User: Which surface does this minibinder cover on its target, an ACT domain-containing protein from Bacillota?

Target: MLRQISVFLENKKGRLAIATKLLGDRGIDLVALSIADTTDFGIMRCLVDRPDEAIAVLSENGFTASTTEVLAVQVPDVPGGLAHVLQIIDDAGINVEYLYSFVRTPNDNALILFRVDDTEKCQKLFAENGIVTLTDEQVYGGGCKAQ

Starting binder: QERPIDPEEKPMLIDLIDFAAVLLEKLKENPDDEALKRQAEFILSFLKRRSGDIGEDVVDELVDRFEEIAQ

This is the structural model for those sequences.
Amino acid sequence: MLRQISVFLENKKGRLAIATKLLGDRGIDLVALSIADTTDFGIMRCLVDRPDEAIAVLSENGFTASTTEVLAVQVPDVPGGLAHVLQIIDDAGINVEYLYSFVRTPNDNALILFRVDDTEKCQKLFAENGIVTLTDEQVYGGGCKAQ
Amino acid sequence: QERPIDPEEKPMLIDLIDFAAVLLEKLKENPDDEALKRQAEFILSFLKRRSGDIGEDVVDELVDRFEEIAQ
Repeated sequence: MLRQISVFLENKKGRLAIATKLLGDRGIDLVALSIADTTDFGIMRCLVDRPDEAIAVLSENGFTASTTEVLAVQVPDVPGGLAHVLQIIDDAGINVEYLYSFVRTPNDNALILFRVDDTEKCQKLFAENGIVTLTDEQVYGGGCKAQ
Repeated sequence: QERPIDPEEKPMLIDLIDFAAVLLEKLKENPDDEALKRQAEFILSFLKRRSGDIGEDVVDELVDRFEEIAQ
């Protein structure tokens, strides 16, 4: 399981740029990003290498952030690879709440983040079907967080 | 009697509840922070309009906590 950061964007214009700049100025690597958008506000969903530090710097600068557990999945790098993974999840009756991709992936891997309604069941399902899920160490090179 | 829930709305409403809880903890430490108050009021107002989807008890508890702090 990985920790996704969710950031409340009460006024969407300019706030996304400010939030991402704050993270960048601290040398925090933003490896995946998605925006849930409405007419009145937005939610930035992101994966970063130092989530506790990211939350601290965002909070100090007037942003509200929380964390959510997500699964990072290595999707087969072939046409229909994502559809195959989604079919496995659907056949098991697990609901995918949302998904998004990494901004950068090492080499030829396609890495997809999944938010599902039952993460433990989904993780076991992936193991049973030979679908590779990544740990914090595998995503961040083994040094993301100690605690 | 419940309103229909848009399935795409549910993860967002859960996120908003989490944001409200975070804001209330921050406001206990700094109750005069106007930016935190504005964010909390915005989120709680939105949640009250949708409380039938999440449950009135959860939203009412969050509102009560906010009013207690903002006194």

Expert: Two binder helices lie across the target's strands and adjoining loops, covering hydrophobic Phe8, Phe41 and Ile43 and polar neighbours such as Arg45, Thr64 and Glu97. The structures and effects on binding discussed here are a prediction model's presumably reasonable guesses, not measurements.

User: What does I14R do in the binder's first helix?

Expert: Predicted binding is essentially unchanged. Ile14 has no steady partner, whereas arginine forms a salt bridge with target Glu97 but also approaches target Arg115, whose like charge may offset the gain. The starting design remains the incumbent, against which the next candidate is compared.

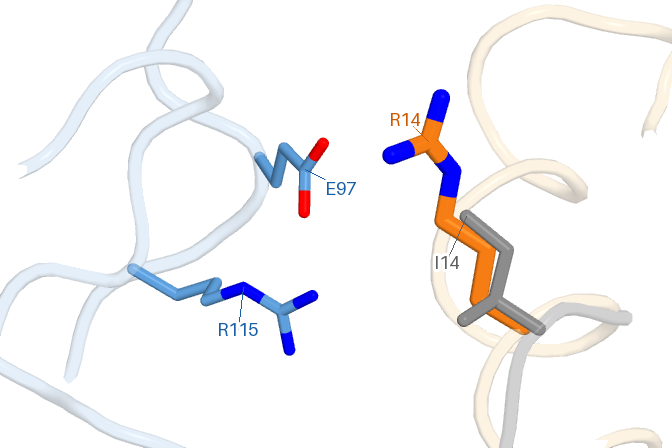
I14R near target Glu97 and Arg115, with the old side chain gray, the new one orange and target residues blue. Throughout, dashed lines are the polar contacts of just the one model drawn; the text counts only contacts that most of the models share.

User: What about P11A/D15E?

Expert: Computed binding goes up, making this candidate the incumbent. Ala11 meets target Glu97 and Tyr98 as proline did. Glu15 keeps aspartate's contact with target Ile43 and salt bridge to Arg45, and its longer side chain reaches Ser6 for a hydrogen bond. Binder Pro7 also meets target Glu97, and binder Lys26 bonds to the target's Phe63 backbone. This candidate alone cannot divide the credit between the changes.

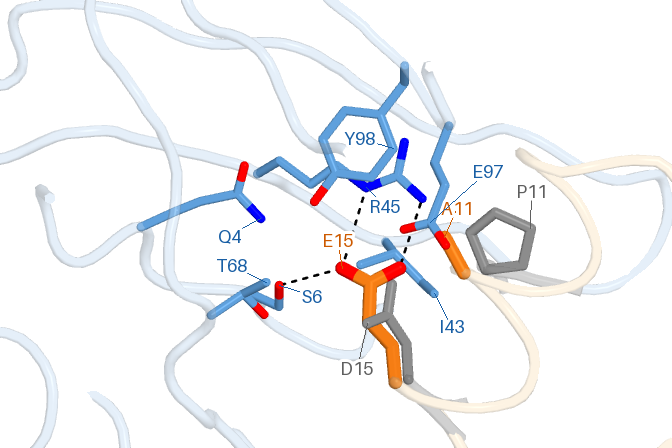
P11A/D15E with target Ser6, Ile43, Arg45, Glu97 and Tyr98.

User: And F42V, in the second helix?

Expert: Predicted binding stays about level, so Phe42 remains. Valine keeps the ring's contacts with target Phe8 and Phe41 but loses Asp40. Binder Arg49 forms a salt bridge with that aspartate, perhaps compensating.

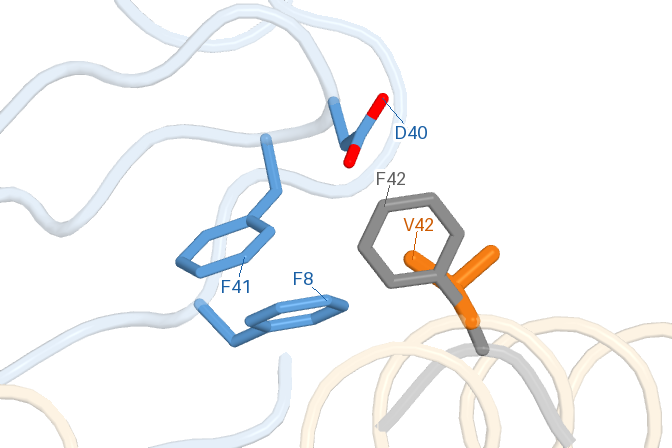
F42V beside target Phe8, Asp40 and Phe41.

User: How does A11R fare?

Expert: It is strongly disfavored by the calculation. Alanine rests against target Glu97 and Tyr98; arginine bonds to the Glu97 backbone but leaves Tyr98. Neighbouring contacts shift too, with binder Pro7 losing target Glu97, suggesting that a long side chain fits poorly here.

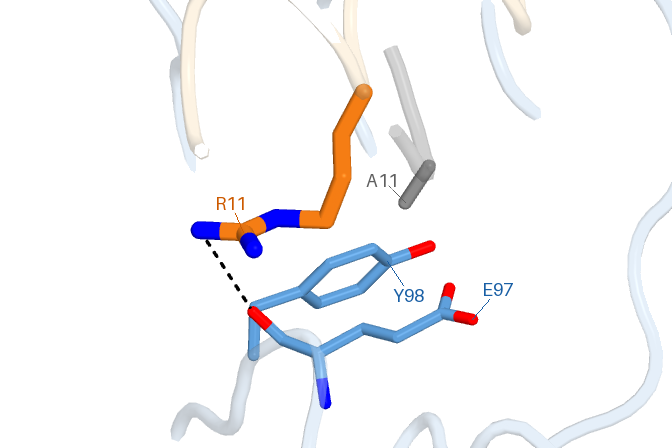
A11R beside target Glu97 and Tyr98.

User: What happens with L23F/K26E?

Expert: Computed binding goes down sharply. Phenylalanine touches target Thr64 as leucine did, but glutamate loses lysine's hydrogen bonds to target Ser59 and the Phe63 backbone. Added bulk, reversed charge or both could be responsible.

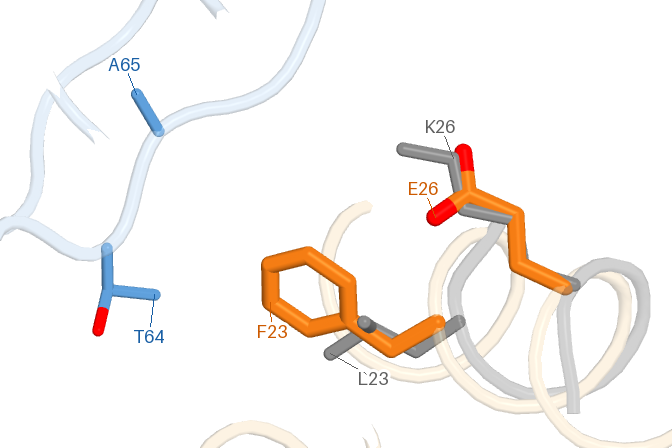
L23F/K26E near target Thr64 and Ala65, with the old binder laid onto the new pose.

User: And I43N?

Expert: Predicted binding is reduced. Both side chains contact target Phe8 from the second helix, but a polar amide is probably a poorer partner for that ring than isoleucine's hydrocarbon.

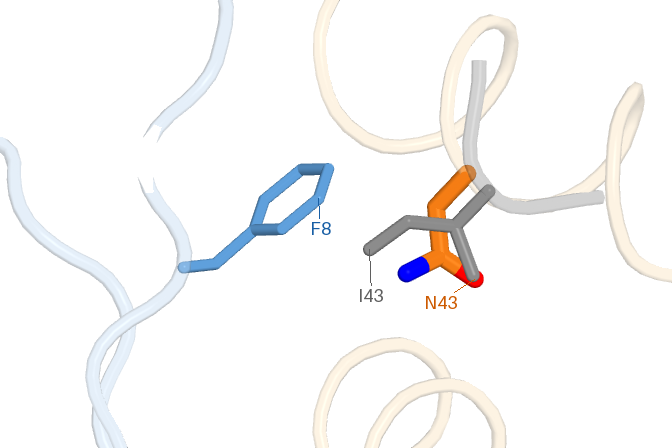
Binder change I43N beside target Phe8.

User: What does I14R do on the current incumbent?

Expert: Here it is predicted to improve binding, and it joins P11A/D15E. Arginine again replaces an unengaged isoleucine, pairing with target Glu97 near Arg115. These are the same contacts as before, so they do not explain the different outcome.

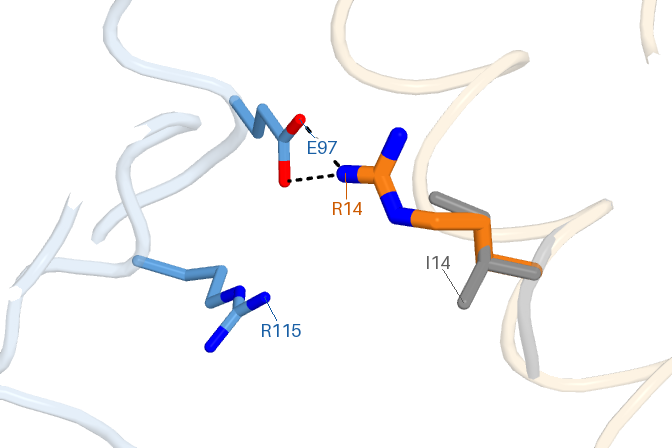
I14R with target Glu97 and Arg115.

User: What about the reversal E15D?

Expert: Computed binding goes down, so Glu15 stays. Aspartate retains target Ile43 and Arg45 and even adds a salt bridge to Arg115, but loses the hydrogen bond to Ser6. This isolates position 15 and suggests that glutamate's reach matters more than another charge pair.

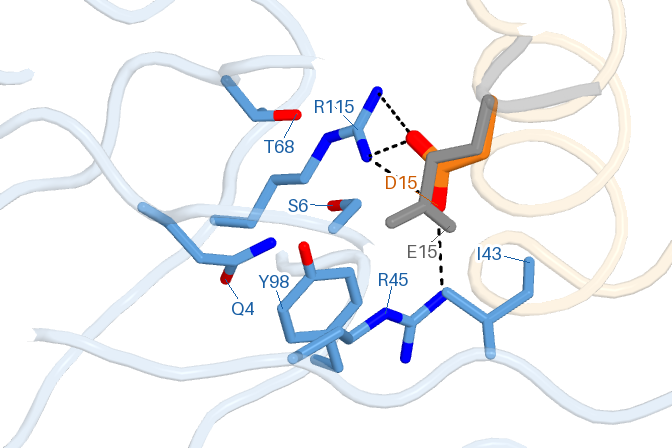
E15D among target Ser6, Ile43, Arg45 and Arg115.

User: How does L23Y compare?

Expert: Predicted binding is greatly reduced. Tyrosine keeps leucine's contact with target Thr64, hydrogen-bonds to it and reaches target Phe8, while binder Gln39 trades its bond to Thr64 for one to target Glu10. As may be true of phenylalanine here, the ring could be too bulky despite its added contacts.

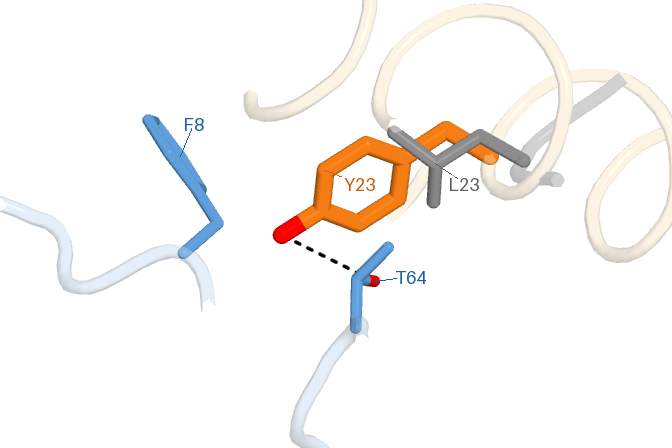
L23Y beside target Phe8 and Thr64.

User: And next door, V22W?

Expert: The calculation disfavors it. Valine touches target Thr64, and tryptophan extends to Ser59 as well. Binder Lys26 loses its hydrogen bond to that serine, possibly because the large ring crowds this edge.

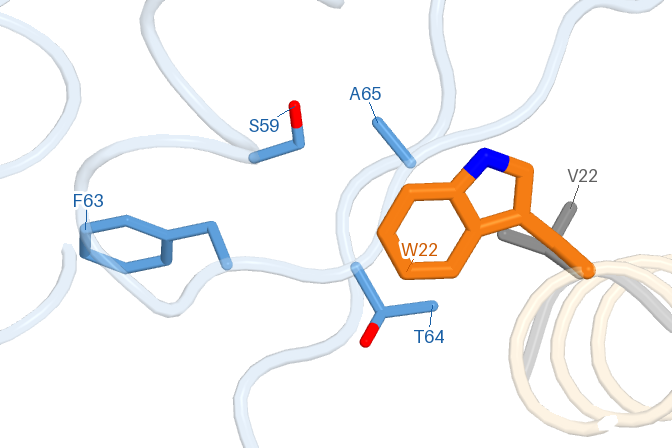
V22W near target Ser59, Phe63, Thr64 and Ala65.

User: What does F42I do?

Expert: It leaves computed binding about the same and is not kept. Like valine, isoleucine holds target Phe8 and Phe41 while giving up Asp40, which again pairs with binder Arg49.

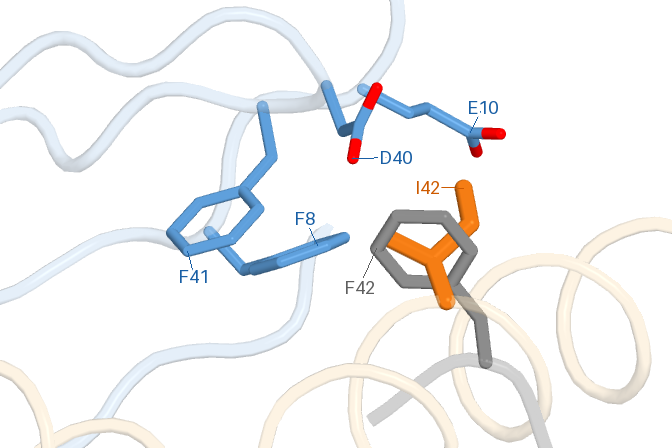
F42I with target Phe8, Glu10, Asp40 and Phe41.

User: What about Q39R?

Expert: Predicted binding is improved, and the incumbent gains this second-helix change. Arginine preserves glutamine's contact with target Phe8 and hydrogen bond to Thr64, adding a salt bridge to Glu10 and a bond to the Gly62 backbone. Its long, charged side chain can serve several partners at once, which apparently outweighs repulsion from nearby target Arg15.

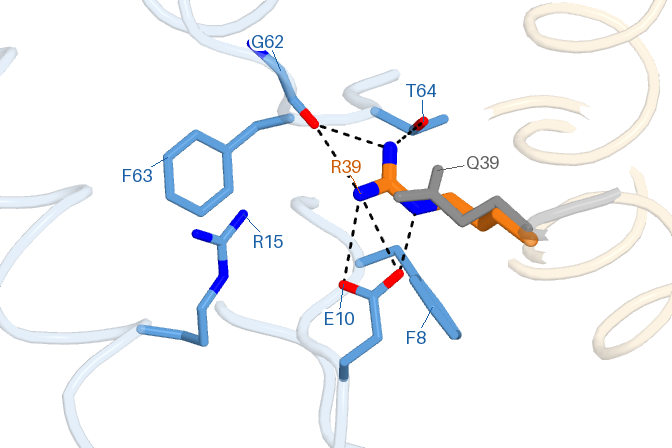
Q39R among target Phe8, Glu10, Arg15, Gly62 and Thr64.

User: And E8D, early in the first helix?

Expert: Computed binding holds roughly steady, and the incumbent stands. Binder Glu8 forms a salt bridge with target Arg45, whereas the shorter aspartate only grazes Arg45 and Glu97. That bridge seems dispensable, perhaps because binder Glu15 also engages the arginine.

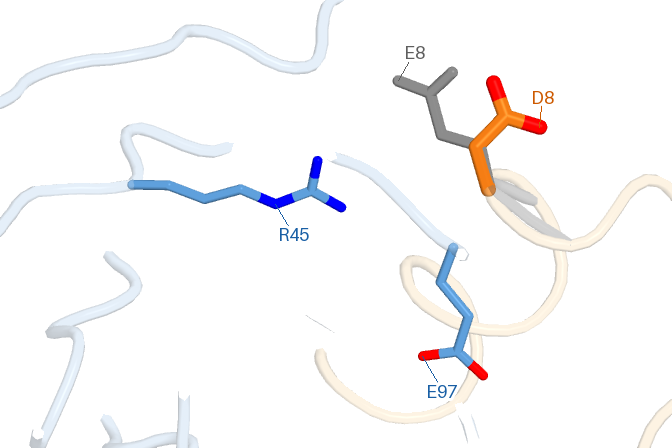
E8D near target Arg45 and Glu97.

User: How does F19M/F42V fare?

Expert: It is predicted to impair binding severely. Binder Phe19 spans target Ser6, Val7, Phe8, Ile43, Thr64, Ala65 and Ser66; methionine loses Ile43, Ala65 and Ser66. Binder Val42 keeps target Phe8 but exchanges Asp40 and Phe41 for Glu10. Losing the broad ring at 19 is a plausible cause, although F42V was neutral only on an earlier incumbent and may contribute here.

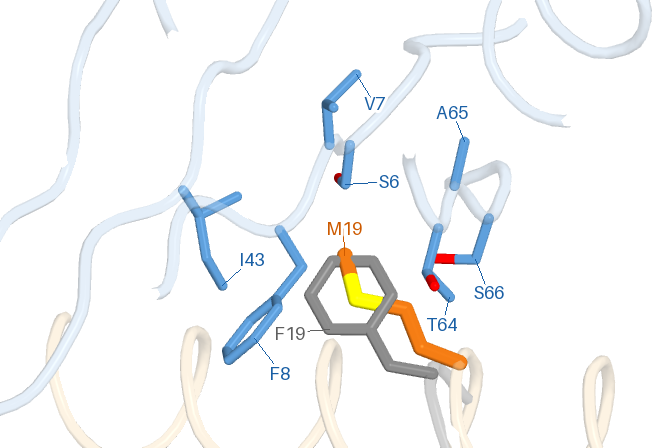
F19M among target Ser6, Phe8, Ile43, Thr64 and Ser66.

User: And F19L/F46L?

Expert: Computed binding goes down. Leu19 loses the ring's contacts with target Ser6, Val7 and Ile43, while Leu46 still meets target Phe41. Binder Leu23 also parts from target Thr64. Poorer coverage of the strands again points to position 19, though neither change is isolated.

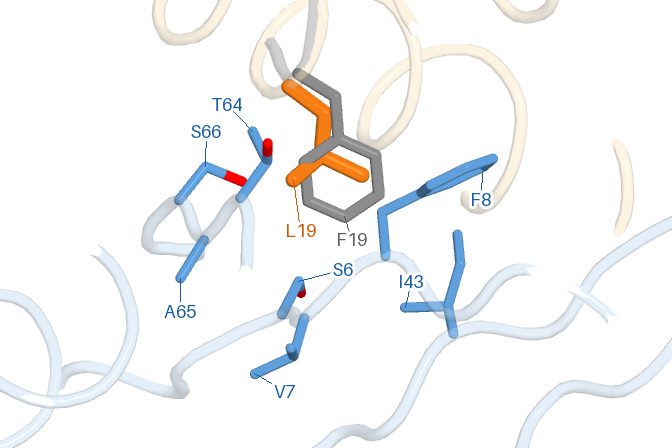
F19L among target Ser6, Val7, Phe8, Ile43 and Thr64.

User: What happens with K26I?

Expert: Predicted binding is effectively unchanged, so Lys26 stays. Isoleucine merely brushes target Ser59, to which lysine hydrogen-bonds. Losing that bond is therefore unlikely by itself to explain the results for V22W or L23F/K26E.

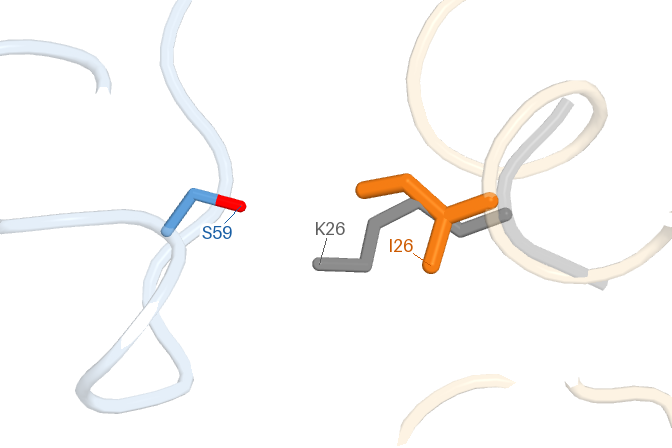
K26I beside target Ser59.

User: What does F42I do with Arg39 present?

Expert: Now it is disfavored by the calculation. Phenylalanine lies against target Phe8, Asp40 and Phe41, while isoleucine only skims the two rings. Binder Arg49 gains no salt bridge this time, which may leave the loss uncompensated.

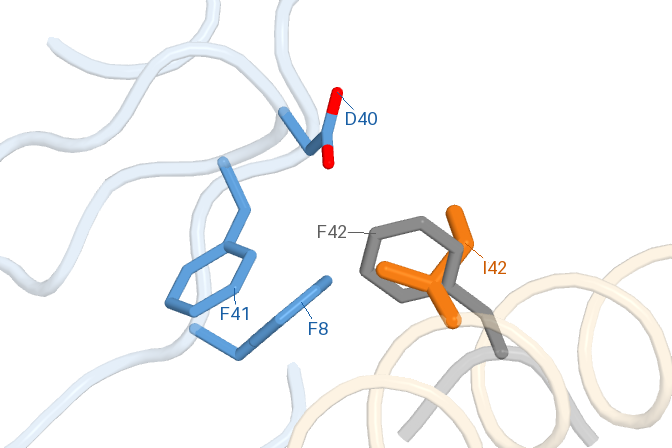
F42I beside target Phe8, Asp40 and Phe41.

User: Which candidate is best overall?

Expert: The incumbent carrying P11A/I14R/D15E/Q39R, whose predicted binding is greatly improved over the start, with a confidently modelled interface.

Final binder: QERPIDPEEKAMLRELIDFAAVLLEKLKENPDDEALKRRAEFILSFLKRRSGDIGEDVVDELVDRFEEIAQ

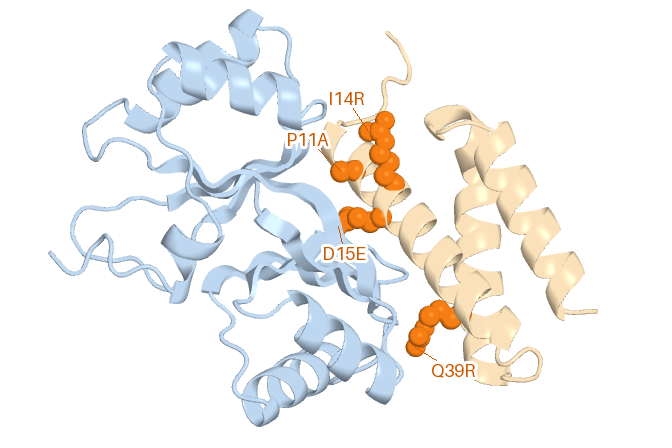
The final complex, with the target pale blue, the binder pale orange and the side chains changed by P11A/I14R/D15E/Q39R as orange spheres.

User: What does this target want from a binder?

Expert: The predictions favor a hydrophobic centre, with binder Phe19 spread across the strands and Met12, Leu16, Phe42, Ile43 and Phe46 covering the patch formed by the target's Phe8, Phe41 and Ile43. Phenylalanine is the safest choice at 42, where smaller side chains are tolerated only in some backgrounds.

Around that centre, they favor long, charged side chains: binder Glu15 for target Ser6 and Arg45, binder Arg39 for target Glu10, Gly62 and Thor64, and, once P11A/D15E is present, binder Arg14 for target Glu97. The polar contacts of binder positions 8 and 26 appear less important.

They also favor keeping binder position 11 small and positions 22 and 23 aliphatic. The changes to avoid are arginine at 11, large rings at 22 or 23, a shorter acid at 15, a polar amide at 43 and, probably, loss of the ring at 19. Extra contacts alone do not ensure better predicted binding.